Q: Which surface of this Hpt domain-containing protein does the minibinder cover?

Target: MSTSLIDRGATAAEPALDPAVFAELVALAATVDDGFLAGLVDQFVHETEPRLVDLRRAYRRGDVPAVRRLAHGIRGSSAQLGGARLAASCNRLEGIVTTADLRGHAILGEIEADHAELCALLARRALGGLSSSAE

Starting binder: SAKEKFEKLEKKFEELAKNDPNFKLKKKKSGTVVLVLINKKWDPGLVVKLIPIGEDKYEIKTLFISDKEEYEKELEEE

Computed backbone of the complex, before any changes:
Amino acid sequence: MSTSLIDRGATAAEPALDPAVFAELVALAATVDDGFLAGLVDQFVHETEPRLVDLRRAYRRGDVPAVRRLAHGIRGSSAQLGGARLAASCNRLEGIVTTADLRGHAILGEIEADHAELCALLARRALGGLSSSAE
Amino acid sequence: SAKEKFEKLEKKFEELAKNDPNFKLKKKKSGTVVLVLINKKWDPGLVVKLIPIGEDKYEIKTLFISDKEEYEKELEEE
């Protein structure tokens, strides 16, 4: 099974969490200690949440270089944790040349939704033993 | 001891890098051990550093690095 030709107008072809990439993270975490994966997910969330705020601000003010740079950073972090769908939507936004059309605005909404889904999936898989969120 | 735990972890990191081409490893002159997990599709590197702090203490530090040139610098002797 190969990656299909990505529909540039949609990111539904990519999984929200790539199981092969995530398995590699689990293997790494098994060599370190029991808290490593949870700490990594926590670090991801704390780094990406403010970048998303900055990304929307940059988009609103028409700052294309800032939009591309911020999308690039979120793409890298999400890909490393197996967030293939978020990485793909960030990659599409990274390629914009204008903020003056509805396409970029729609992609930004997709990024925000994909990020929320990834964080929820990571919390379920990595933070269950360390998180007190159930209470 | 912390020294024994550091050495055991270093050995496991060496085995990861030997057996999986997505892992790269560098041992620095300072004693810091750097492991990078590469995502070849999107080209970011997750950097894990084992940093000796004293005779019986070390720390583990992680960095999300999006650019190949930047995480490759982590694998340089400097």
């Amino acid at each position: 099974m190969s990656t299909s030709l990505i529909d540039r107008g949609a990111t539904a072809a990519e999984p929200a969490l790539d199981p092969a990439v995530f398995a590699e993270l689990v293997a790494l975490a098994a060599t370190v200690d029991d808290g490593f994966l949870a700490g990594l997910v926590d670090q991801f969330v704390h780094e990406t949440e403010p970048r998303l705020v900055d990304l929307r601000r940059a988009y609103r003010r028409g700052d294309v270089p800032a939009v591309r740079r911020l999308a690039h950073g979120i793409r890298g972090s999400s890909a490393q944790l197996g967030g293939a769908r978020l990485a793909a939507s960030c990659n599409r936004l990274e390629g914009i040349v204008t903020t003056a059309d509805l396409r970029g605005h729609a992609i930004l909404g997709e990024i925000e939704a994909d990020h929320a889904e990834l964080c929820a999936l990571l919390a379920r898989r990595a933070l269950g033993g360390l998180s007190s969120s159930a209470e | 001891s912390a020294k024994e735990k550091f050495e055991k972890l270093e050995k496991k990191f060496e085995e990861l890098a030997k057996n999986d081409p997505n892992f790269k490893l560098k041992k620095k002159k300072s004693g810091t051990v750097v492991l990078v997990l590469i995502n070849k599709k999107w080209d970011p590197g997750l950097v894990v550093k084992l940093i000796p702090i004293g005779e019986d203490k070390y720390e583990i530090k992680t960095l999300f690095i999006s650019d190949k040139e930047e995480y490759e610098k982590e694998l340089e002797e400097e």

A: A mostly helical face. The binder's first helix lies against target L28, T31 and V32. Its strands and loops cover target E24, the stretch from F36 to E47, and the helix carrying H72, A79 and Q80. All structures and binding outcomes here come from computational prediction, not measurement.

Q: Does the binder's L37Q variant bind less well than the starting design?

A: No, it is predicted to bind better, and becomes the working design. On strand 2, leucine rests against target E24, whereas glutamine makes a backbone hydrogen bond with target Q80. A polar side chain probably suits these polar neighbours better.

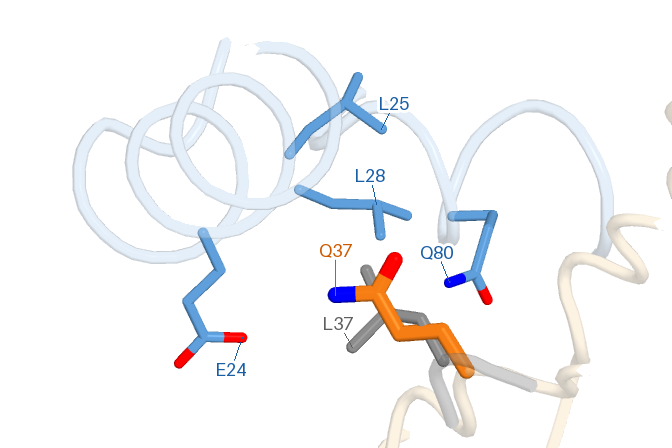
L37Q near target E24, L25, L28 and Q80, with the old side chain gray, the new one orange and target residues blue. Each close-up shows one of several predicted models, with close polar atoms joined by dashes; only those that persist from model to model count as bonds in the text.

Q: Would L9R+L16H+Q37R+S66G hurt how the binder sticks?

A: Yes, it is predicted to hurt badly. Binder R37 gains a salt bridge with target E24, but loop residue G66 loses serine's hydrogen bonds to the backbone of target H72 and G73. R9 and H16 also bring polar groups from helix 1 against the target's hydrophobic V32 and L28. Either drawback may outweigh the salt bridge.

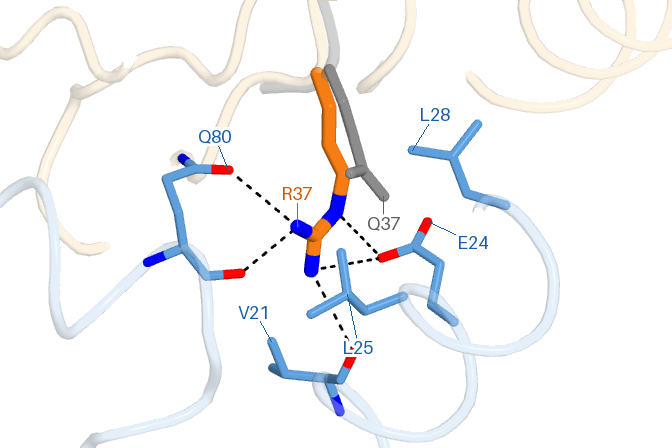
Q37R with target V21, E24, L25, L28 and Q80.

Q: Does F13Y+L35R+P44A+F64L make the association less stable?

A: Yes, much less stable in the prediction. Binder F64, on strand 4, reaches target L40, Q43, F44, S77, Q80 and L81; leucine keeps only S77, Q80 and L81. Binder Y13 loses target T31, R35 finds no steady partner, and A44 still touches target G76. The underfilled site at 64 is a plausible cause.

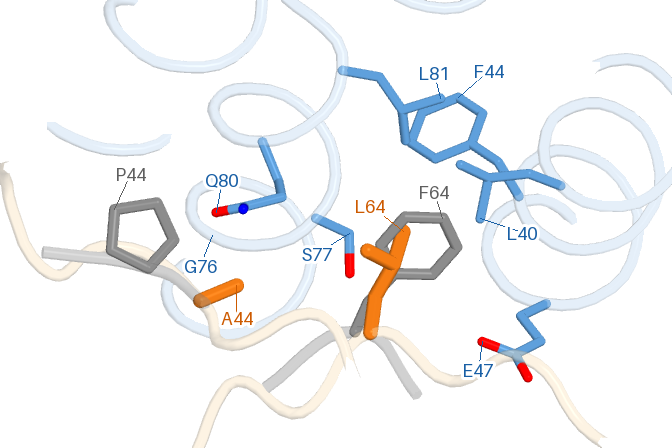
F64L and P44A with target L40, F44, G76, S77, Q80 and L81.

Q: In deciding what to keep, should we expect F13W+W42F+P44T to bind worse?

A: No, it is expected to bind better, and is carried forward. On helix 1, W13 trades contact with target V32 for a hydrogen bond to target T31. The smaller loop residue F42 gives up target A88 and N91 but lies against A79, A84 and A87, a surface suited to a flat ring. On strand 3, T44 extends proline's contact with target G76 to A79 and Q80, hydrogen bonding with the latter. Any of these may contribute.

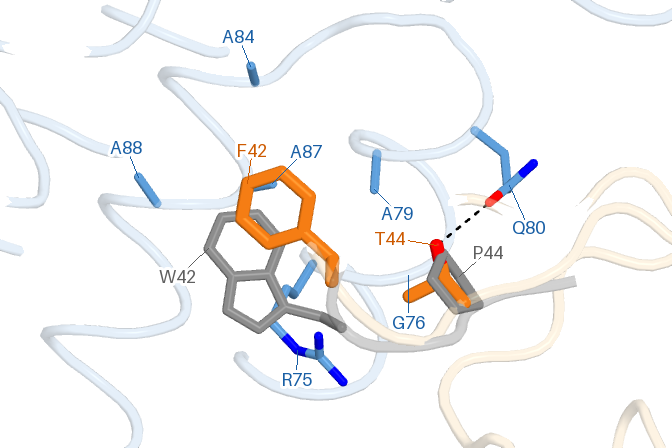
W42F and P44T with target R75, G76, A79, Q80, A84 and A87.

Q: Is F23L+N39F+K41I+F64Y harmful or helpful?

A: Very harmful, the prediction suggests, and no reliable bound arrangement emerges. In the working design, binder F23 touches target E24 and L28, N39 hydrogen bonds with target A79 and Q80, and K41 pairs with target E14. Hydrophobic replacements cannot reproduce those polar side-chain interactions, and Y64 adds a hydroxyl to a largely hydrophobic site, but the cause remains uncertain.

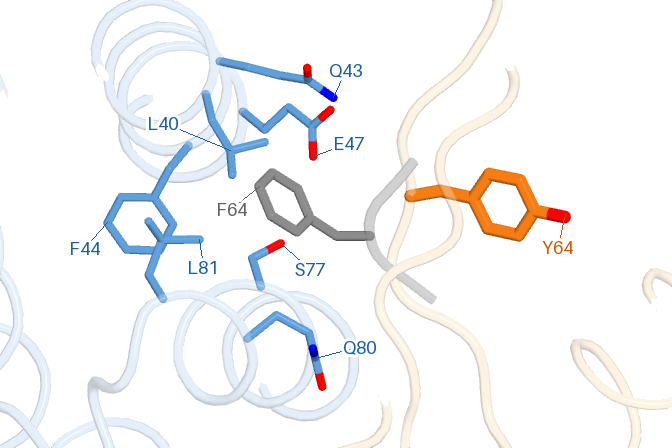
F64Y, laid onto the working design's pose, with target L40, Q43, F44, S77 and L81.

Q: Does Q37K+T44S+L63G bind less well than the working design?

A: No, it is predicted to bind about as well, and is not adopted. Binder K37 adds a salt bridge with target E24, while S44 keeps a hydroxyl bonded to target Q80 but loses A79. Binder residue 63 only grazes target Q43 either way. The extra polar contacts bring no evident net gain.

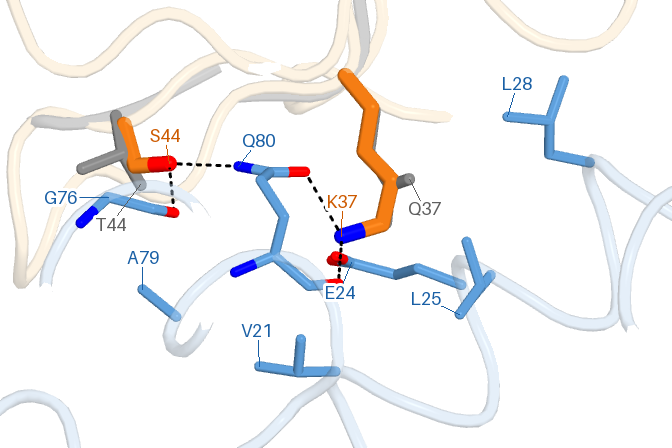
T44S and Q37K with target E24, L25, G76, A79 and Q80.

Q: Would N22D+F42W+F64D hurt binding?

A: Yes, it is predicted to hurt. Loop residue D22 replaces a hydrogen bond to target E24 with a like charge. Binder D64 hydrogen bonds to target S77 but abandons target L40, F44 and L81. W42 largely recovers its earlier contacts, so the two acids are likelier culprits.

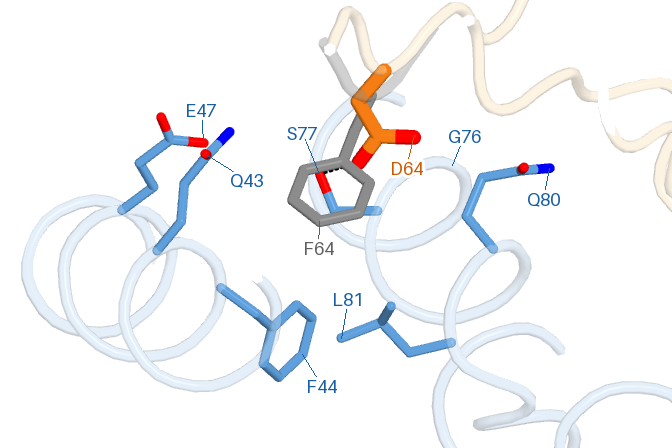
F64D with target Q43, F44, S77, Q80 and L81.

Q: Does L9R+N22G+L46V destabilize the association?

A: Yes, severely, as modelled. Binder R9 swaps packing against target T31 and V32 for a hydrogen bond to the V32 backbone, and G22 loses target E24. The shorter V46, on strand 3, still reaches target L40 and Q80, which points tentatively to the other replacements.

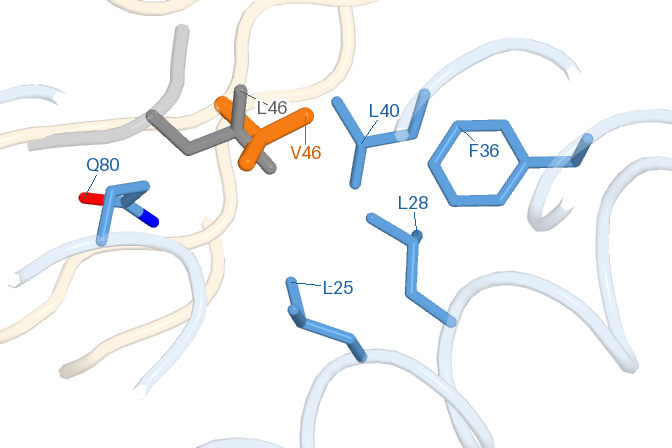
L46V with target L25, L28, F36, L40 and Q80.

Q: Should L16W+D20E+V48I+L63S bind worse than the working design?

A: No, about the same is expected, so it is set aside. Binder W16 spreads from target L28 onto A27 and T31, I48 adds target L28 and V32 to F36, and S63 touches target F36. Binder E20 avoids the like charge of target E24, but N22 loses its bond there. Gains and losses may cancel.

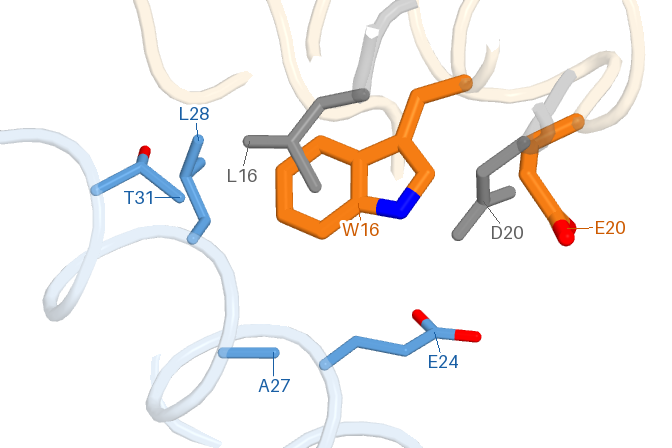
L16W and D20E with target E24, A27, L28 and T31.

Q: Is L9A+K12L+V48L+F64L harmful or helpful?

A: Strongly harmful, by prediction. Binder L12 keeps target T31 and L48 adds target L28. However, A9 loses target V32, and L64 misses target Q43, F44 and E47. Shrinking these two hydrophobic side chains probably costs more than the others return.

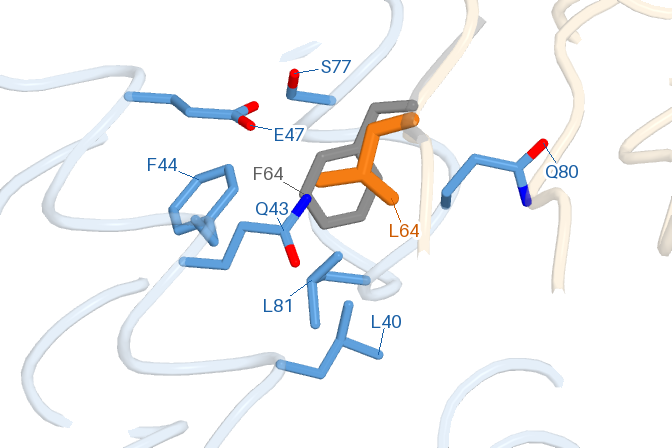
F64L with target L40, Q43, F44, E47, S77 and L81.

Q: Does the G54S variant bind less well?

A: No, just as well in the prediction, and the working design stays. Neither residue at this strand 3 position touches the target steadily.

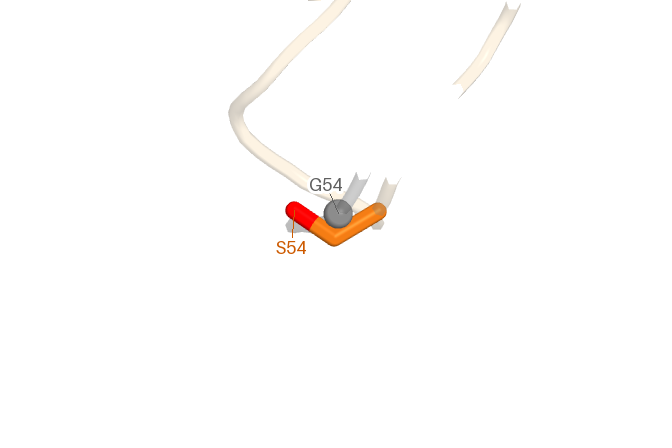
G54S, with no target residue near enough to draw.

Q: Would L9D+L35F+F64E hurt how the binder sticks?

A: Yes, it is predicted to hurt greatly, leaving no trustworthy docked structure. Acids replace binder side chains that cover target V32 and target L40, F44 and L81, and burying charge there is probably costly. Binder L35 only brushes target L28, so the effect of enlarging it is unclear.

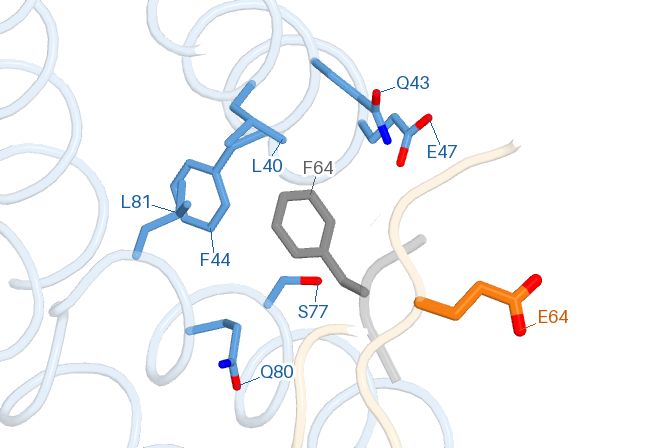
F64E with target L40, Q43, F44, S77, Q80 and L81.

Q: Does D20H make the association less stable?

A: Yes, far less stable, as computed. Histidine removes the like charge beside target E24 but scarcely touches that residue. Meanwhile binder L9 and K12 lose target T31, and L9 loses target V32 too. This loop replacement may shift helix 1; the local contacts alone do not explain the drop.

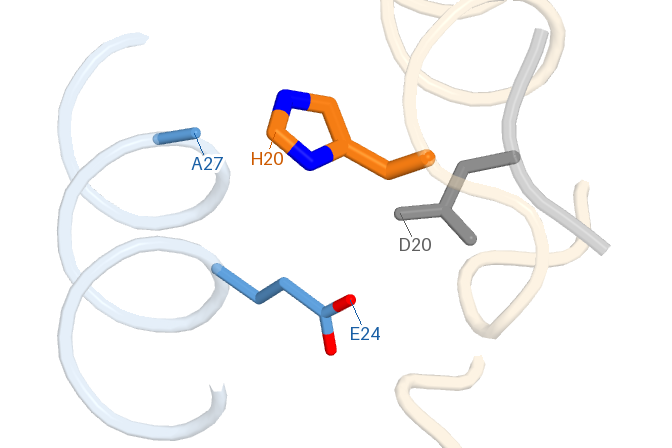
D20H with target E24 and A27.

Q: Should we expect L9G+T62S+L63F+F64Y to bind worse?

A: Yes, worse than the working design is the prediction. Binder F63 now lies against target F36, L40 and Q43, taking over the partners of T62, while G9, S62 and Y64 have no steady contact. Strand 4 seems to sit differently, leaving the F64 site unfilled.

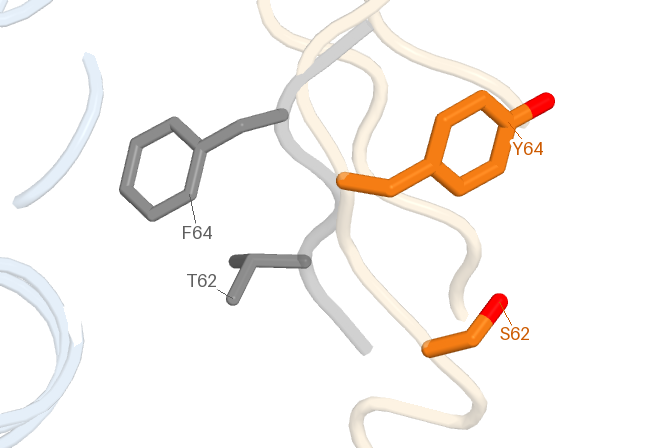
F64Y and T62S, with the old binder laid onto the new pose and no target residue near enough to draw.

Q: Is K12F+D20L+K41E harmful or helpful?

A: Predicted to be very harmful, with no dependable placement on the target. Binder E41 turns the salt-bridge partner of target E14 into an acid, which could repel it. F12 replaces a lysine resting on target T31, and L20 puts a hydrophobic group in the loop near target E24. Their effects cannot be separated.

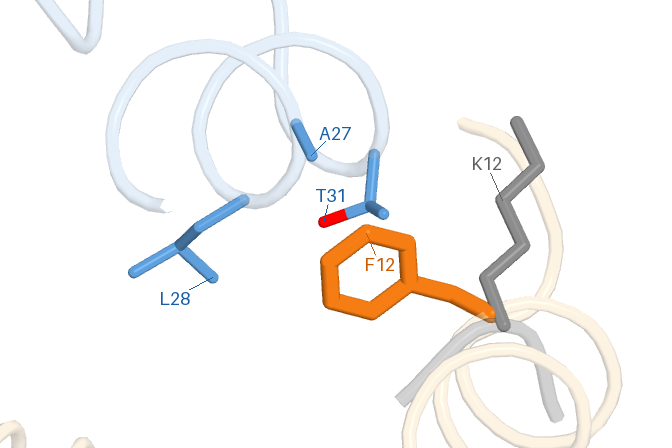
K12F, laid onto the working design's pose, with target A27, L28 and T31.

Q: Does the E78D variant bind less well?

A: No, it is predicted to bind equally well, and is not kept. The binder's terminal residue stays acidic and has no steady contact with the target.

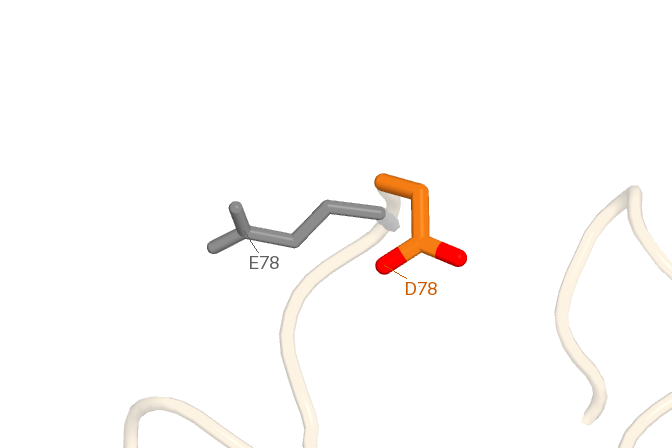
E78D, with no target residue near enough to draw.

Q: Would L9I+D20N+T62P+L63E hurt binding?

A: No, it is predicted to help, and becomes the working design. Binder N20 replaces a like charge near target E24 with a hydrogen bond. P62 loses threonine's side-chain bond to target Q43 but keeps the backbone bond and the packing against target F36 and L40. Binder I9 loses target V32, which I60 picks up, and E63 hardly meets the target. N20 is an appealing explanation, though it is not tested alone.

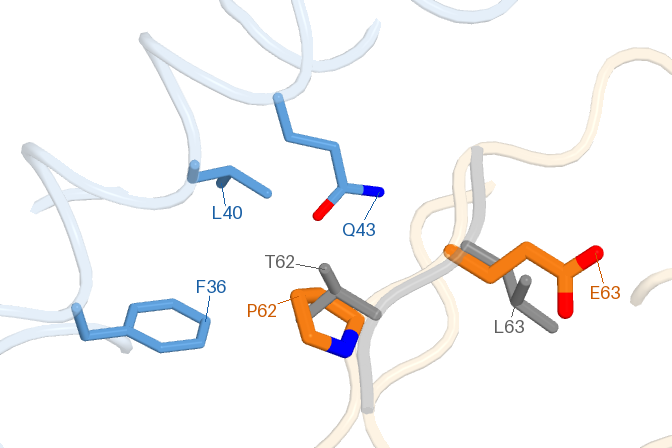
T62P and L63E with target F36, L40 and Q43.

Q: Does I9A+L16A+E63Y+S66A make the association less stable?

A: Yes, much less stable in the model, so it is dropped. Binder A16 loses target L28 and T31, and A66 lacks the hydroxyl that bonds to the backbone of target H72. Binder N22 and F23 also lose target E24. Positions 9 and 63 remain peripheral, so the truncations at 16 and 66 look more responsible.

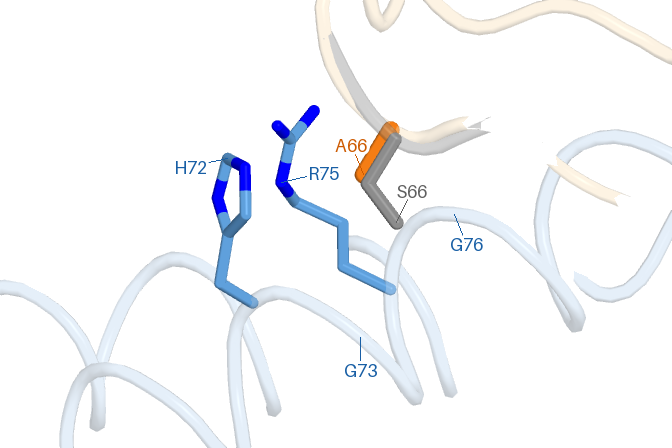
S66A with target H72, G73, R75 and G76.

Q: Which design comes out best overall?

A: The one carrying L9I+F13W+D20N+L37Q+W42F+P44T+T62P+L63E. It is predicted to bind far better than the start, with a confidently modelled interface.

Final binder: SAKEKFEKIEKKWEELAKNNPNFKLKKKKSGTVVLVQINKKFDTGLVVKLIPIGEDKYEIKPEFISDKEEYEKELEEE

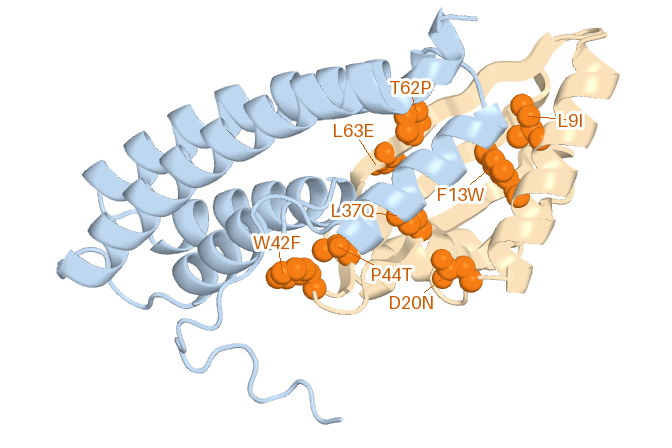
The final complex, with the target pale blue, the binder pale orange and side chains that differ from the start as orange spheres.

Q: What does this target want from a binder?

A: The predictions favor hydrophobic cover bordered by hydrogen bonds. Binder F64 fills the site around target L40, F44 and L81, with L46 and P62 alongside. Binder W13 and L16 cover target L28 and T31, and F42 lies on the target's alanines.

On the polar side, they favor neutral amides at binder 20, 22 and 37 near target E24, and N39 and a small hydroxyl-bearing residue at 44 near target Q80. Binder K41 pairs with target E14, and S66 bonds to target H72. Binder positions 54 and 78 tolerate the conservative replacements tried.

They disfavor histidine at binder 20. Every variant that replaces F64, N22, K41 or S66, or puts a charged or tiny residue at 9, is also predicted to bind worse. Those replacements always come with others, so they are warnings rather than isolated causes.